Scientist: How can an antibody cover exposed hydrophobic strand residues while also satisfying the charged side chains and acidic helix beside them? That is the problem posed by this barstar (barnase inhibitor) domain-containing protein from Micromonosporaceae.

The target is: MREAGTVNVVIDGRFILDEADLHRRLAGALGYGPYYCHDLDDLGRRLASGDPRPLQLVWIYAASLRLALGLELYDRYVRTLEEIEATDVGRDWNERFIFRVFE

The starting Fv is: VH: QVQLQQSGAELVRPGASVTLSCKASGYTFTDLEIHWVKQTPVHGLEWIGTIFPEPDKTAYNQKFKGKAILTAGKSSSTAYMELRSLTSEDSAVYYCTGFDFRGTYWGQGTLVTVSA VL: DVVMTQTPLSLPVSLGDQASISCRSSQSLYFANGVHNLHWYLQKPGQSPNLLIYKASYRASGVPDRFSGSGSGTDFTLKISRVEAEDLGVYFCSQDRHTPITFGGGTKLEIK

This is the structural model for those sequences.
Amino acid sequence: MREAGTVNVVIDGRFILDEADLHRRLAGALGYGPYYCHDLDDLGRRLASGDPRPLQLVWIYAASLRLALGLELYDRYVRTLEEIEATDVGRDWNERFIFRVFE
Amino acid sequence: QVQLQQSGAELVRPGASVTLSCKASGYTFTDLEIHWVKQTPVHGLEWIGTIFPEPDKTAYNQKFKGKAILTAGKSSSTAYMELRSLTSEDSAVYYCTGFDFRGTYWGQGTLVTVSA
Amino acid sequence: DVVMTQTPLSLPVSLGDQASISCRSSQSLYFANGVHNLHWYLQKPGQSPNLLIYKASYRASGVPDRFSGSGSGTDFTLKISRVEAEDLGVYFCSQDRHTPITFGGGTKLEIK
Repeated sequence: MREAGTVNVVIDGRFILDEADLHRRLAGALGYGPYYCHDLDDLGRRLASGDPRPLQLVWIYAASLRLALGLELYDRYVRTLEEIEATDVGRDWNERFIFRVFE
Repeated sequence: QVQLQQSGAELVRPGASVTLSCKASGYTFTDLEIHWVKQTPVHGLEWIGTIFPEPDKTAYNQKFKGKAILTAGKSSSTAYMELRSLTSEDSAVYYCTGFDFRGTYWGQGTLVTVSA
Repeated sequence: DVVMTQTPLSLPVSLGDQASISCRSSQSLYFANGVHNLHWYLQKPGQSPNLLIYKASYRASGVPDRFSGSGSGTDFTLKISRVEAEDLGVYFCSQDRHTPITFGGGTKLEIK
């Protein structure tokens, strides 16, 4: 159980230009294939269904990411990801999605 | 399973710098998120900052920008914290700790004493 | 910064007593779906902190069920139903809902 069960994905907000750019980064890091729709609905469905698990997704310089996405869109992403993490609370560590944000 | 082994106690003079180390084992180092925490009787526990060994990124508590510099050596599976321009207020126990989906893992702490 | 205020600072008890420790935050720690980003640690003498309770009410692996956490919003409580000698030490709450991560000042649980 030791090995590649853990995926730690860091998104540096300073290097994200817009929503499309965020999804390109996420698709590559999460191993999503060509049928990934590059939108919040599909991201949310995949993460909620456990694709992948375990996963730690970390946003750093998130103020820059918020600027790149705009407040409303940023808040929708954050809310969705937080709700998915909250659903996993109490599960075994190798079944969890963890979301962390650093300004 | 994850183990964080910190370097030994330091006795240093004001104005000097010191580098503390935190060696990780029992897990792939580049997948760790490593935090540094200061503990003093006066201020309790204070988060200093976080380093992600891959892609070698840092995030700092504003209070500690300029005081602490976090780096990592991937080949040695070791995180480092340099404390600069030491004063008596830097005397503390410093912990490295891993926060991830497995929970939290703490090193044993390194005592730094700054004395003339 | 979110200020975390613990009471009491010192809690003398006899073995077998129930103990209760309060933690209040200066901002809501509500995360989502009833979950709060409030955690409890125990630091035994000469040791580093160890996680007891995460997300306000979930016991960490290996933590006895005599430990329980409750609360919401800005007010949280850690309870120990029957204090044992191994429970002595300093208890800290922490929050990671808001940056920077902050900690309470600690509550020393000690024998009368």

Colleague: All structures and binding effects here are computed estimates, not measurements. Binder residues carry HC or LC, for heavy or light chain, and are numbered sequentially along each chain; unlabelled residues are the target's.

Scientist: Briefly, how do HC E33V and HC T50K together change binding?

Colleague: They sharply erode predicted binding. HC Glu33 in CDR-H1 hydrogen-bonds to Gln56 and forms a salt bridge with Arg100, and valine can do neither. HC Lys50 puts a charge in CDR-H2 where threonine grazes Phe102. No reliable pose emerges, and either replacement could be responsible.

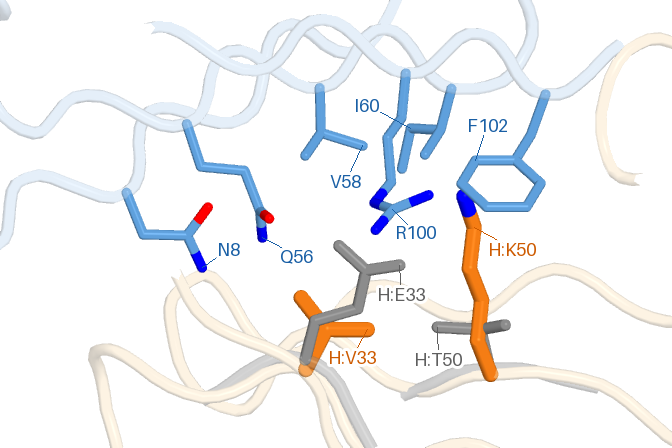
HC E33V and T50K overlaid on the earlier pose near Gln56, Arg100 and Phe102, with old side chains gray, new ones orange and target residues blue. Here and below, any dashes link polar atoms that lie close in one sampled model; the discussion ignores those that don't recur across predictions.

Scientist: Should HC D100Q with LC Y58M be avoided?

Colleague: Yes, modelled binding drops steeply and the pose becomes uncertain. LC Tyr58 in CDR-L2 lies against Val89 and Gly90, while HC Asp100 in CDR-H3 only brushes Gln56 and Ile98. Losing the flat ring may matter, but this variant cannot separate the replacements.

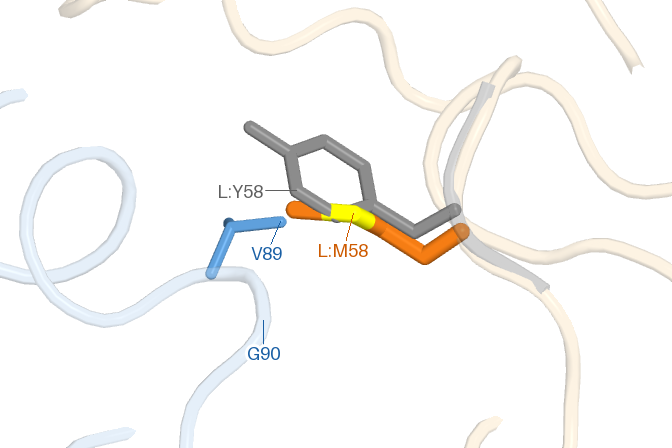
LC Y58M overlaid on the earlier pose, beside Val89 and Gly90.

Scientist: Would you expect HC R102I with LC A32Y to help engagement?

Colleague: No, they should hinder it greatly. HC Arg102 rests on Trp93, and LC Ala32 in CDR-L1 sits against helical Glu82 and Glu83. Tyrosine may crowd the helix, or isoleucine may suit the indole less well; without a dependable pose, both remain guesses.

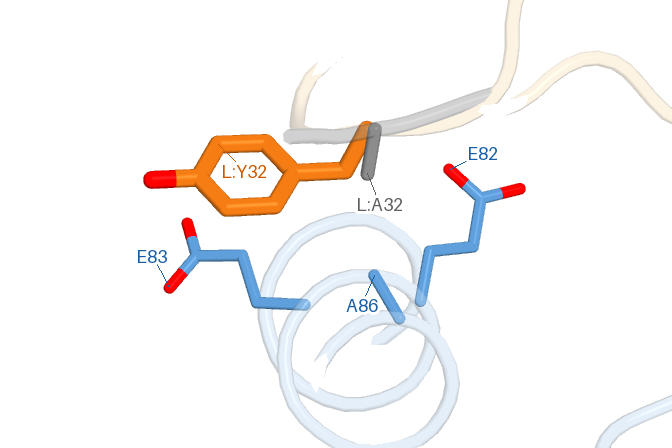
LC A32Y beside Glu82, Glu83 and Ala86.

Scientist: How do HC T30L and HC F101Y affect the bound state?

Colleague: It is predicted to be stabilised, so this variant becomes the working design. HC Phe101 in CDR-H3 contacts Pro54, Gln56, Trp93 and Ile98; tyrosine keeps Pro54, reaches Val7 and makes a backbone-to-backbone hydrogen bond with Asn94. HC Leu30 skims Asn8, where threonine has no steady partner. Elsewhere, LC Thr99 gains a hydrogen bond to the Glu103 backbone, and LC Asn33 loses one to the Glu83 backbone. Neither replacement can take sole credit.

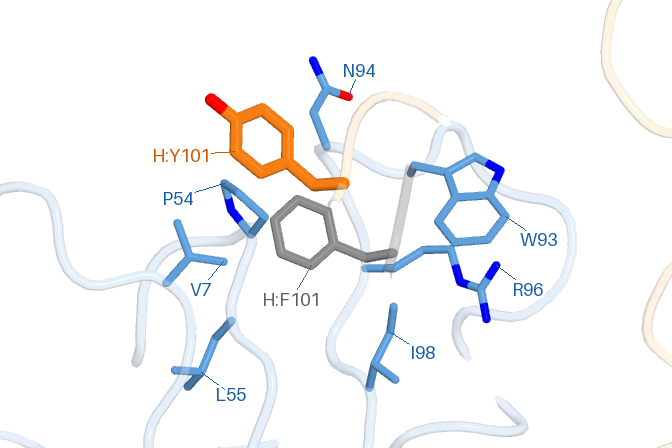
HC F101Y among Val7, Pro54, Trp93 and Asn94.

Scientist: How does LC T99H change affinity?

Colleague: It is expected to fall a long way. LC Thr99 in CDR-L3 nestles against Glu103 and bonds to its backbone. A bulkier imidazole may not reproduce that geometry, and the variant has no trustworthy pose.

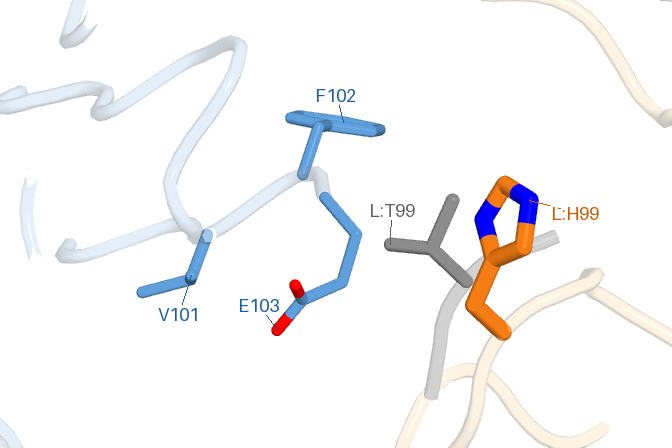
LC T99H near Val101, Phe102 and Glu103.

Scientist: Does LC D96T give better affinity than the working design has?

Colleague: No, far poorer predicted affinity. LC Asp96 in CDR-L3 forms a salt bridge with Arg100, which neutral threonine cannot replace. The pose becomes unreliable, suggesting that this charge pair anchors the interface.

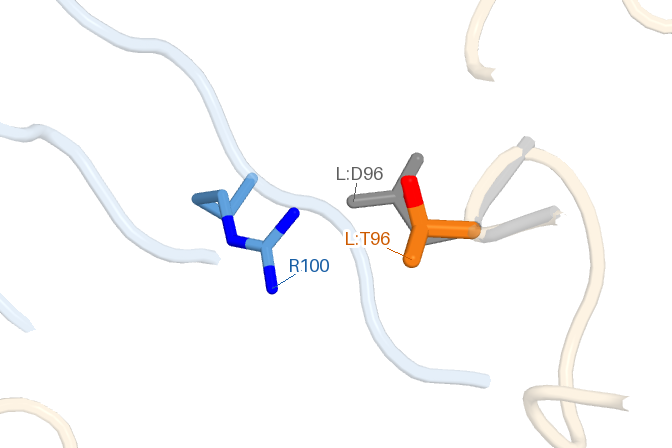
LC D96T overlaid on the earlier pose, beside Arg100.

Scientist: What does LC F31I do to binding?

Colleague: It greatly boosts predicted binding and joins the working design. LC Phe31 in CDR-L1 meets Glu82, Glu85 and Ala86, whereas isoleucine meets only Glu82, which LC Ala32 now leaves. A smaller side chain may sit more comfortably against the acidic helix, though the contacts alone don't explain the gain.

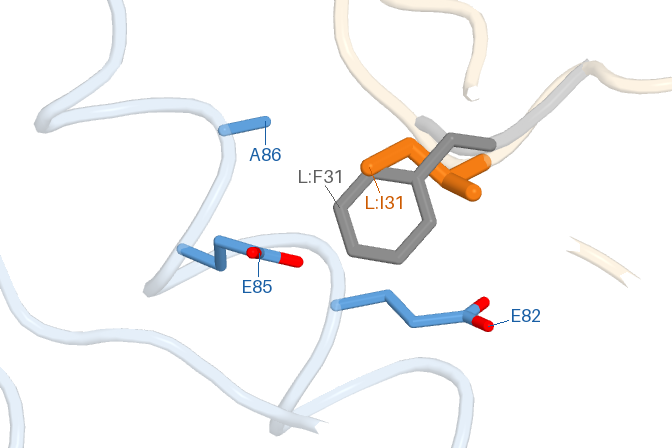
LC F31I beside Glu82, Glu85 and Ala86.

Scientist: Is LC T99N one to keep or avoid?

Colleague: Avoid it, as computed binding drops. Asparagine contacts Phe102 and Glu103, but its hydrogen bond goes to the backbone of Val101 instead of Glu103, and HC Asp31 loses its bond to Asn8. Together with histidine, this suggests that compact threonine fits here best.

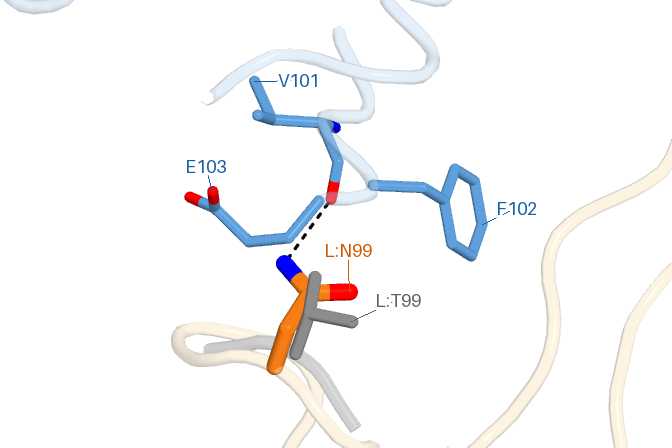
LC T99N near Val101, Phe102 and Glu103.

Scientist: Would you expect HC Y101I to help the binder engage?

Colleague: No, it should hinder engagement. Isoleucine keeps Pro54 and Trp93 and adds Thr6, Arg96 and Ile98, but gives up Val7 and the backbone bond with Asn94. The aromatic side chain may help position the loop for that bond.

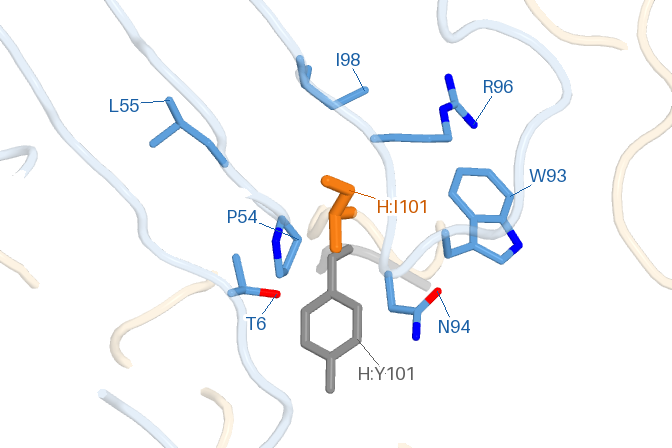
HC Y101I among Thr6, Pro54, Trp93 and Asn94.

Scientist: How would you characterise the bound state with HC T50M and LC Y58L?

Colleague: It is modelled as destabilised. HC Met50 presses on Phe102 more than threonine does, but HC Phe52 and HC Ala59 lose that ring, perhaps displaced. LC Leu58 holds Val89 yet misses Gly90. Either change could carry the cost.

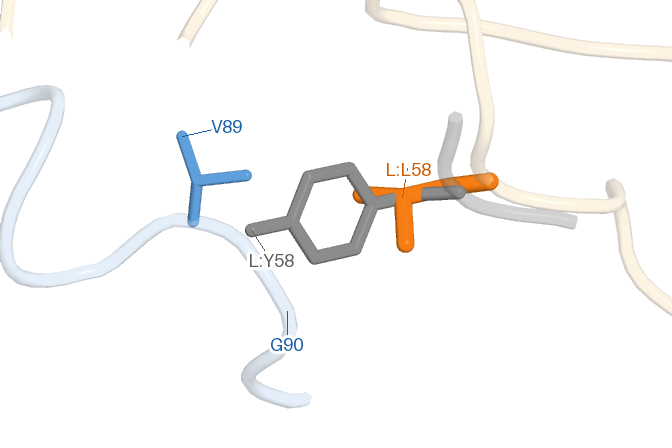
LC Y58L beside Val89 and Gly90.

Scientist: How does HC K57V change affinity?

Colleague: It raises predicted affinity and is carried forward. HC Lys57 in CDR-H2 contacts Val10 and Ile60 and pairs with Asp12, but also lies near positively charged Arg14. Valine retains only Ile60, while HC Asp31 gains hydrogen bonds to the Thr6 and Val7 backbones. Those bonds and the relief of repulsion plausibly outweigh the lost salt bridge.

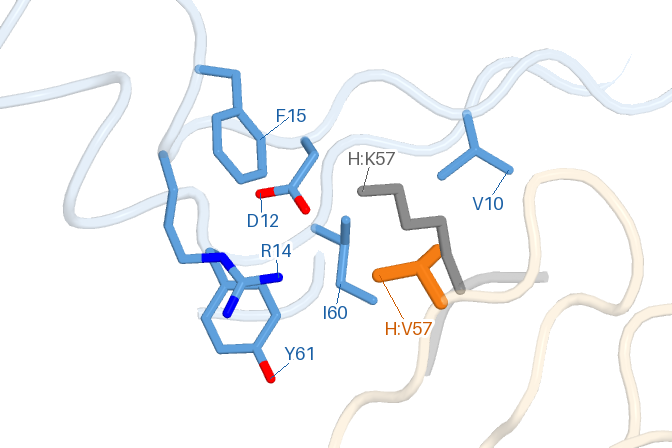
HC K57V near Val10, Asp12, Arg14 and Ile60.

Scientist: Do HC Y27H and HC F52M improve on the working design's affinity?

Colleague: No, computed affinity is much poorer. HC Phe52 in CDR-H2 spans Val10, Val58, Ile60 and Phe102; methionine reaches only the valines. HC His27 also loses the tyrosine's faint contact with Ala4. Reduced hydrophobic coverage seems the likelier cause, although the pair doesn't isolate it.

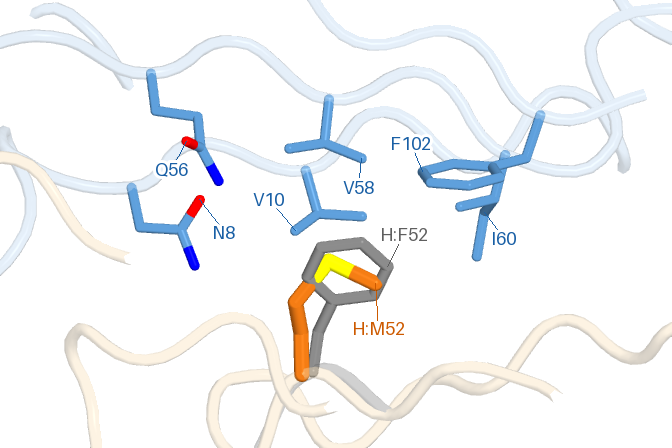
HC F52M among Val10, Val58, Ile60 and Phe102.

Scientist: How does HC G103Y change binding?

Colleague: It erodes predicted binding. HC Gly103 in CDR-H3 lightly touches Trp93, whereas tyrosine finds no lasting partner. Its loop neighbours gain contact with Trp93, but HC Asp31 loses bonds to the Gly5 and Thr6 backbones. The loop may need glycine's small size or flexibility.

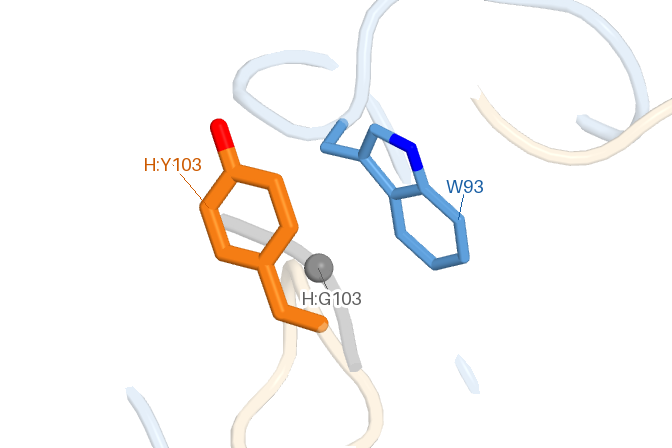
HC G103Y with Trp93.

Scientist: Should HC T50N be kept or avoided?

Colleague: Avoided, since modelled binding drops heavily. In the working design, HC Thr50 sits against Phe102, which asparagine hardly reaches, and HC Asp31 again loses hydrogen bonds. A polar amide probably suits that ring less well than threonine's methyl group.

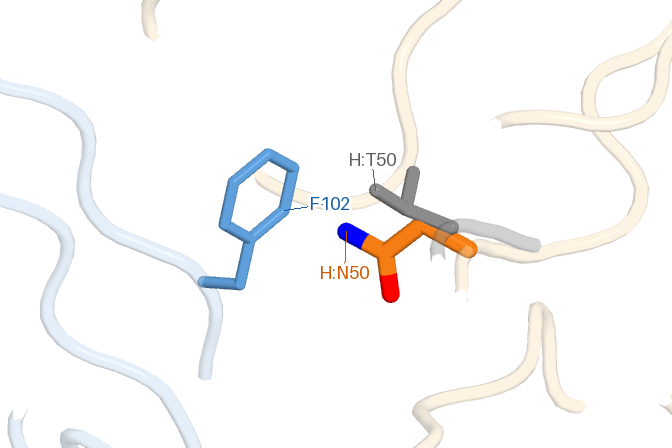
HC T50N with Phe102.

Scientist: Would you expect HC V57L with HC D100N to help?

Colleague: No, they should hinder engagement. HC Leu57 keeps Ile60 but brings a nonpolar group against Asp12, while HC Asn100 removes a charge and stays marginal, near Gln56 and Trp93. HC Asp31 loses its bonds to Thr6 and Val7. The blame cannot be assigned to either replacement alone.

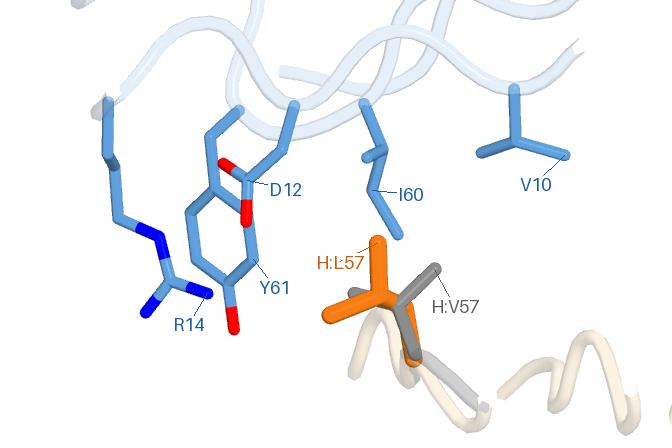
HC V57L near Asp12, Arg14 and Ile60.

Scientist: What is the impact of HC F52L on the bound state?

Colleague: It is predicted to be strongly destabilised. Leucine retains Val58 but loses Val10, Ile60 and Phe102, and the backbone of HC Thr58 no longer bonds to Tyr61. As the methionine variant also suggests, this patch seems to need a ring's breadth as well as hydrophobicity.

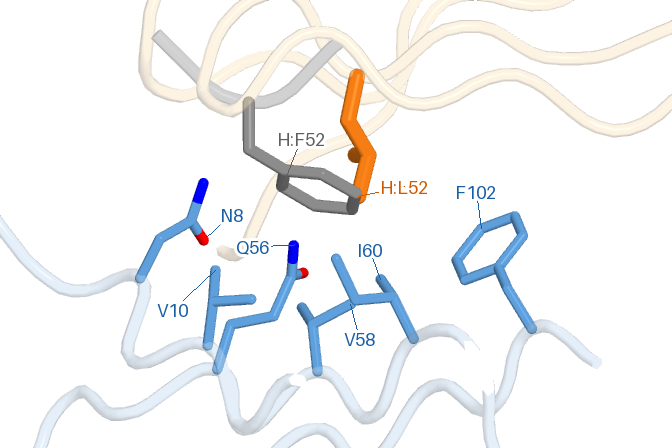
HC F52L among Val10, Val58, Ile60 and Phe102.

Scientist: How does HC L32F change affinity?

Colleague: It is expected to lower it. Both side chains merely graze Asn8, so direct contacts explain little. Neighbouring HC Asp31 loses bonds to Gly5 and Thr6, hinting that the larger ring shifts CDR-H1.

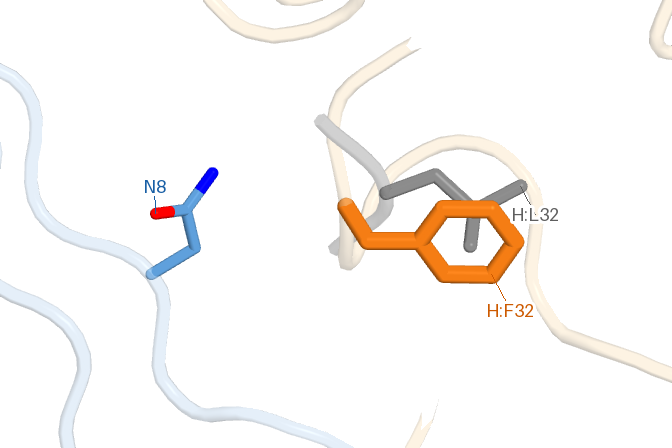
HC L32F with Asn8.

Scientist: Which design is best overall?

Colleague: The one carrying HC T30L, HC K57V, HC F101Y and LC F31I, which is predicted to bind far better than the start, with a confidently modelled interface.

Its sequence is: VH: QVQLQQSGAELVRPGASVTLSCKASGYTFLDLEIHWVKQTPVHGLEWIGTIFPEPDVTAYNQKFKGKAILTAGKSSSTAYMELRSLTSEDSAVYYCTGFDYRGTYWGQGTLVTVSA VL: DVVMTQTPLSLPVSLGDQASISCRSSQSLYIANGVHNLHWYLQKPGQSPNLLIYKASYRASGVPDRFSGSGSGTDFTLKISRVEAEDLGVYFCSQDRHTPITFGGGTKLEIK

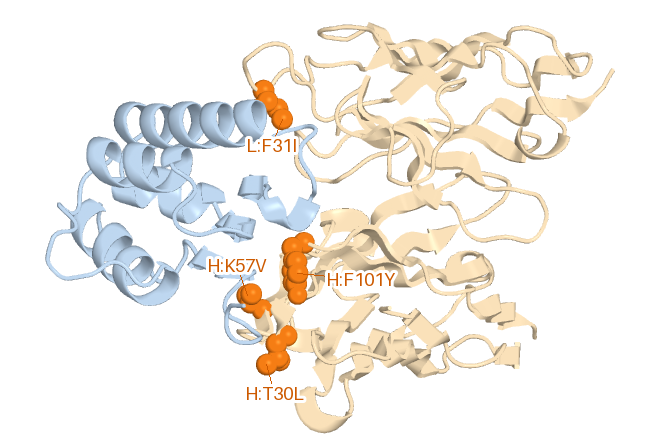
The final complex, with the target pale blue, the binder pale orange and side chains that differ from the start as orange spheres.

Scientist: What does this target want from a binder?

Colleague: The predictions favor a broad aromatic ring, HC Phe52, over Val10, Val58, Ile60 and Phe102, flanked by compact HC Thr50 and HC Val57. They favor complementary charges too: HC Glu33 and LC Asp96 at Arg100, LC Arg97 at Glu82, and LC Lys55 at Glu85. Isoleucine at LC 31 suits the helix better than phenylalanine does. Around the edges, HC Asp31, HC Tyr101 and LC Thr99 hydrogen-bond to the target's backbone at Gly5 through Val7, Asn94 and Glu103, respectively.

They argue against neutralising LC Asp96, trading the rings at HC 52 or HC 101 for aliphatic chains, placing an amide at HC 50, or enlarging HC Leu32, HC Gly103 or LC Thr99. They also disfavor lysine beside Arg14, even though it makes a salt bridge.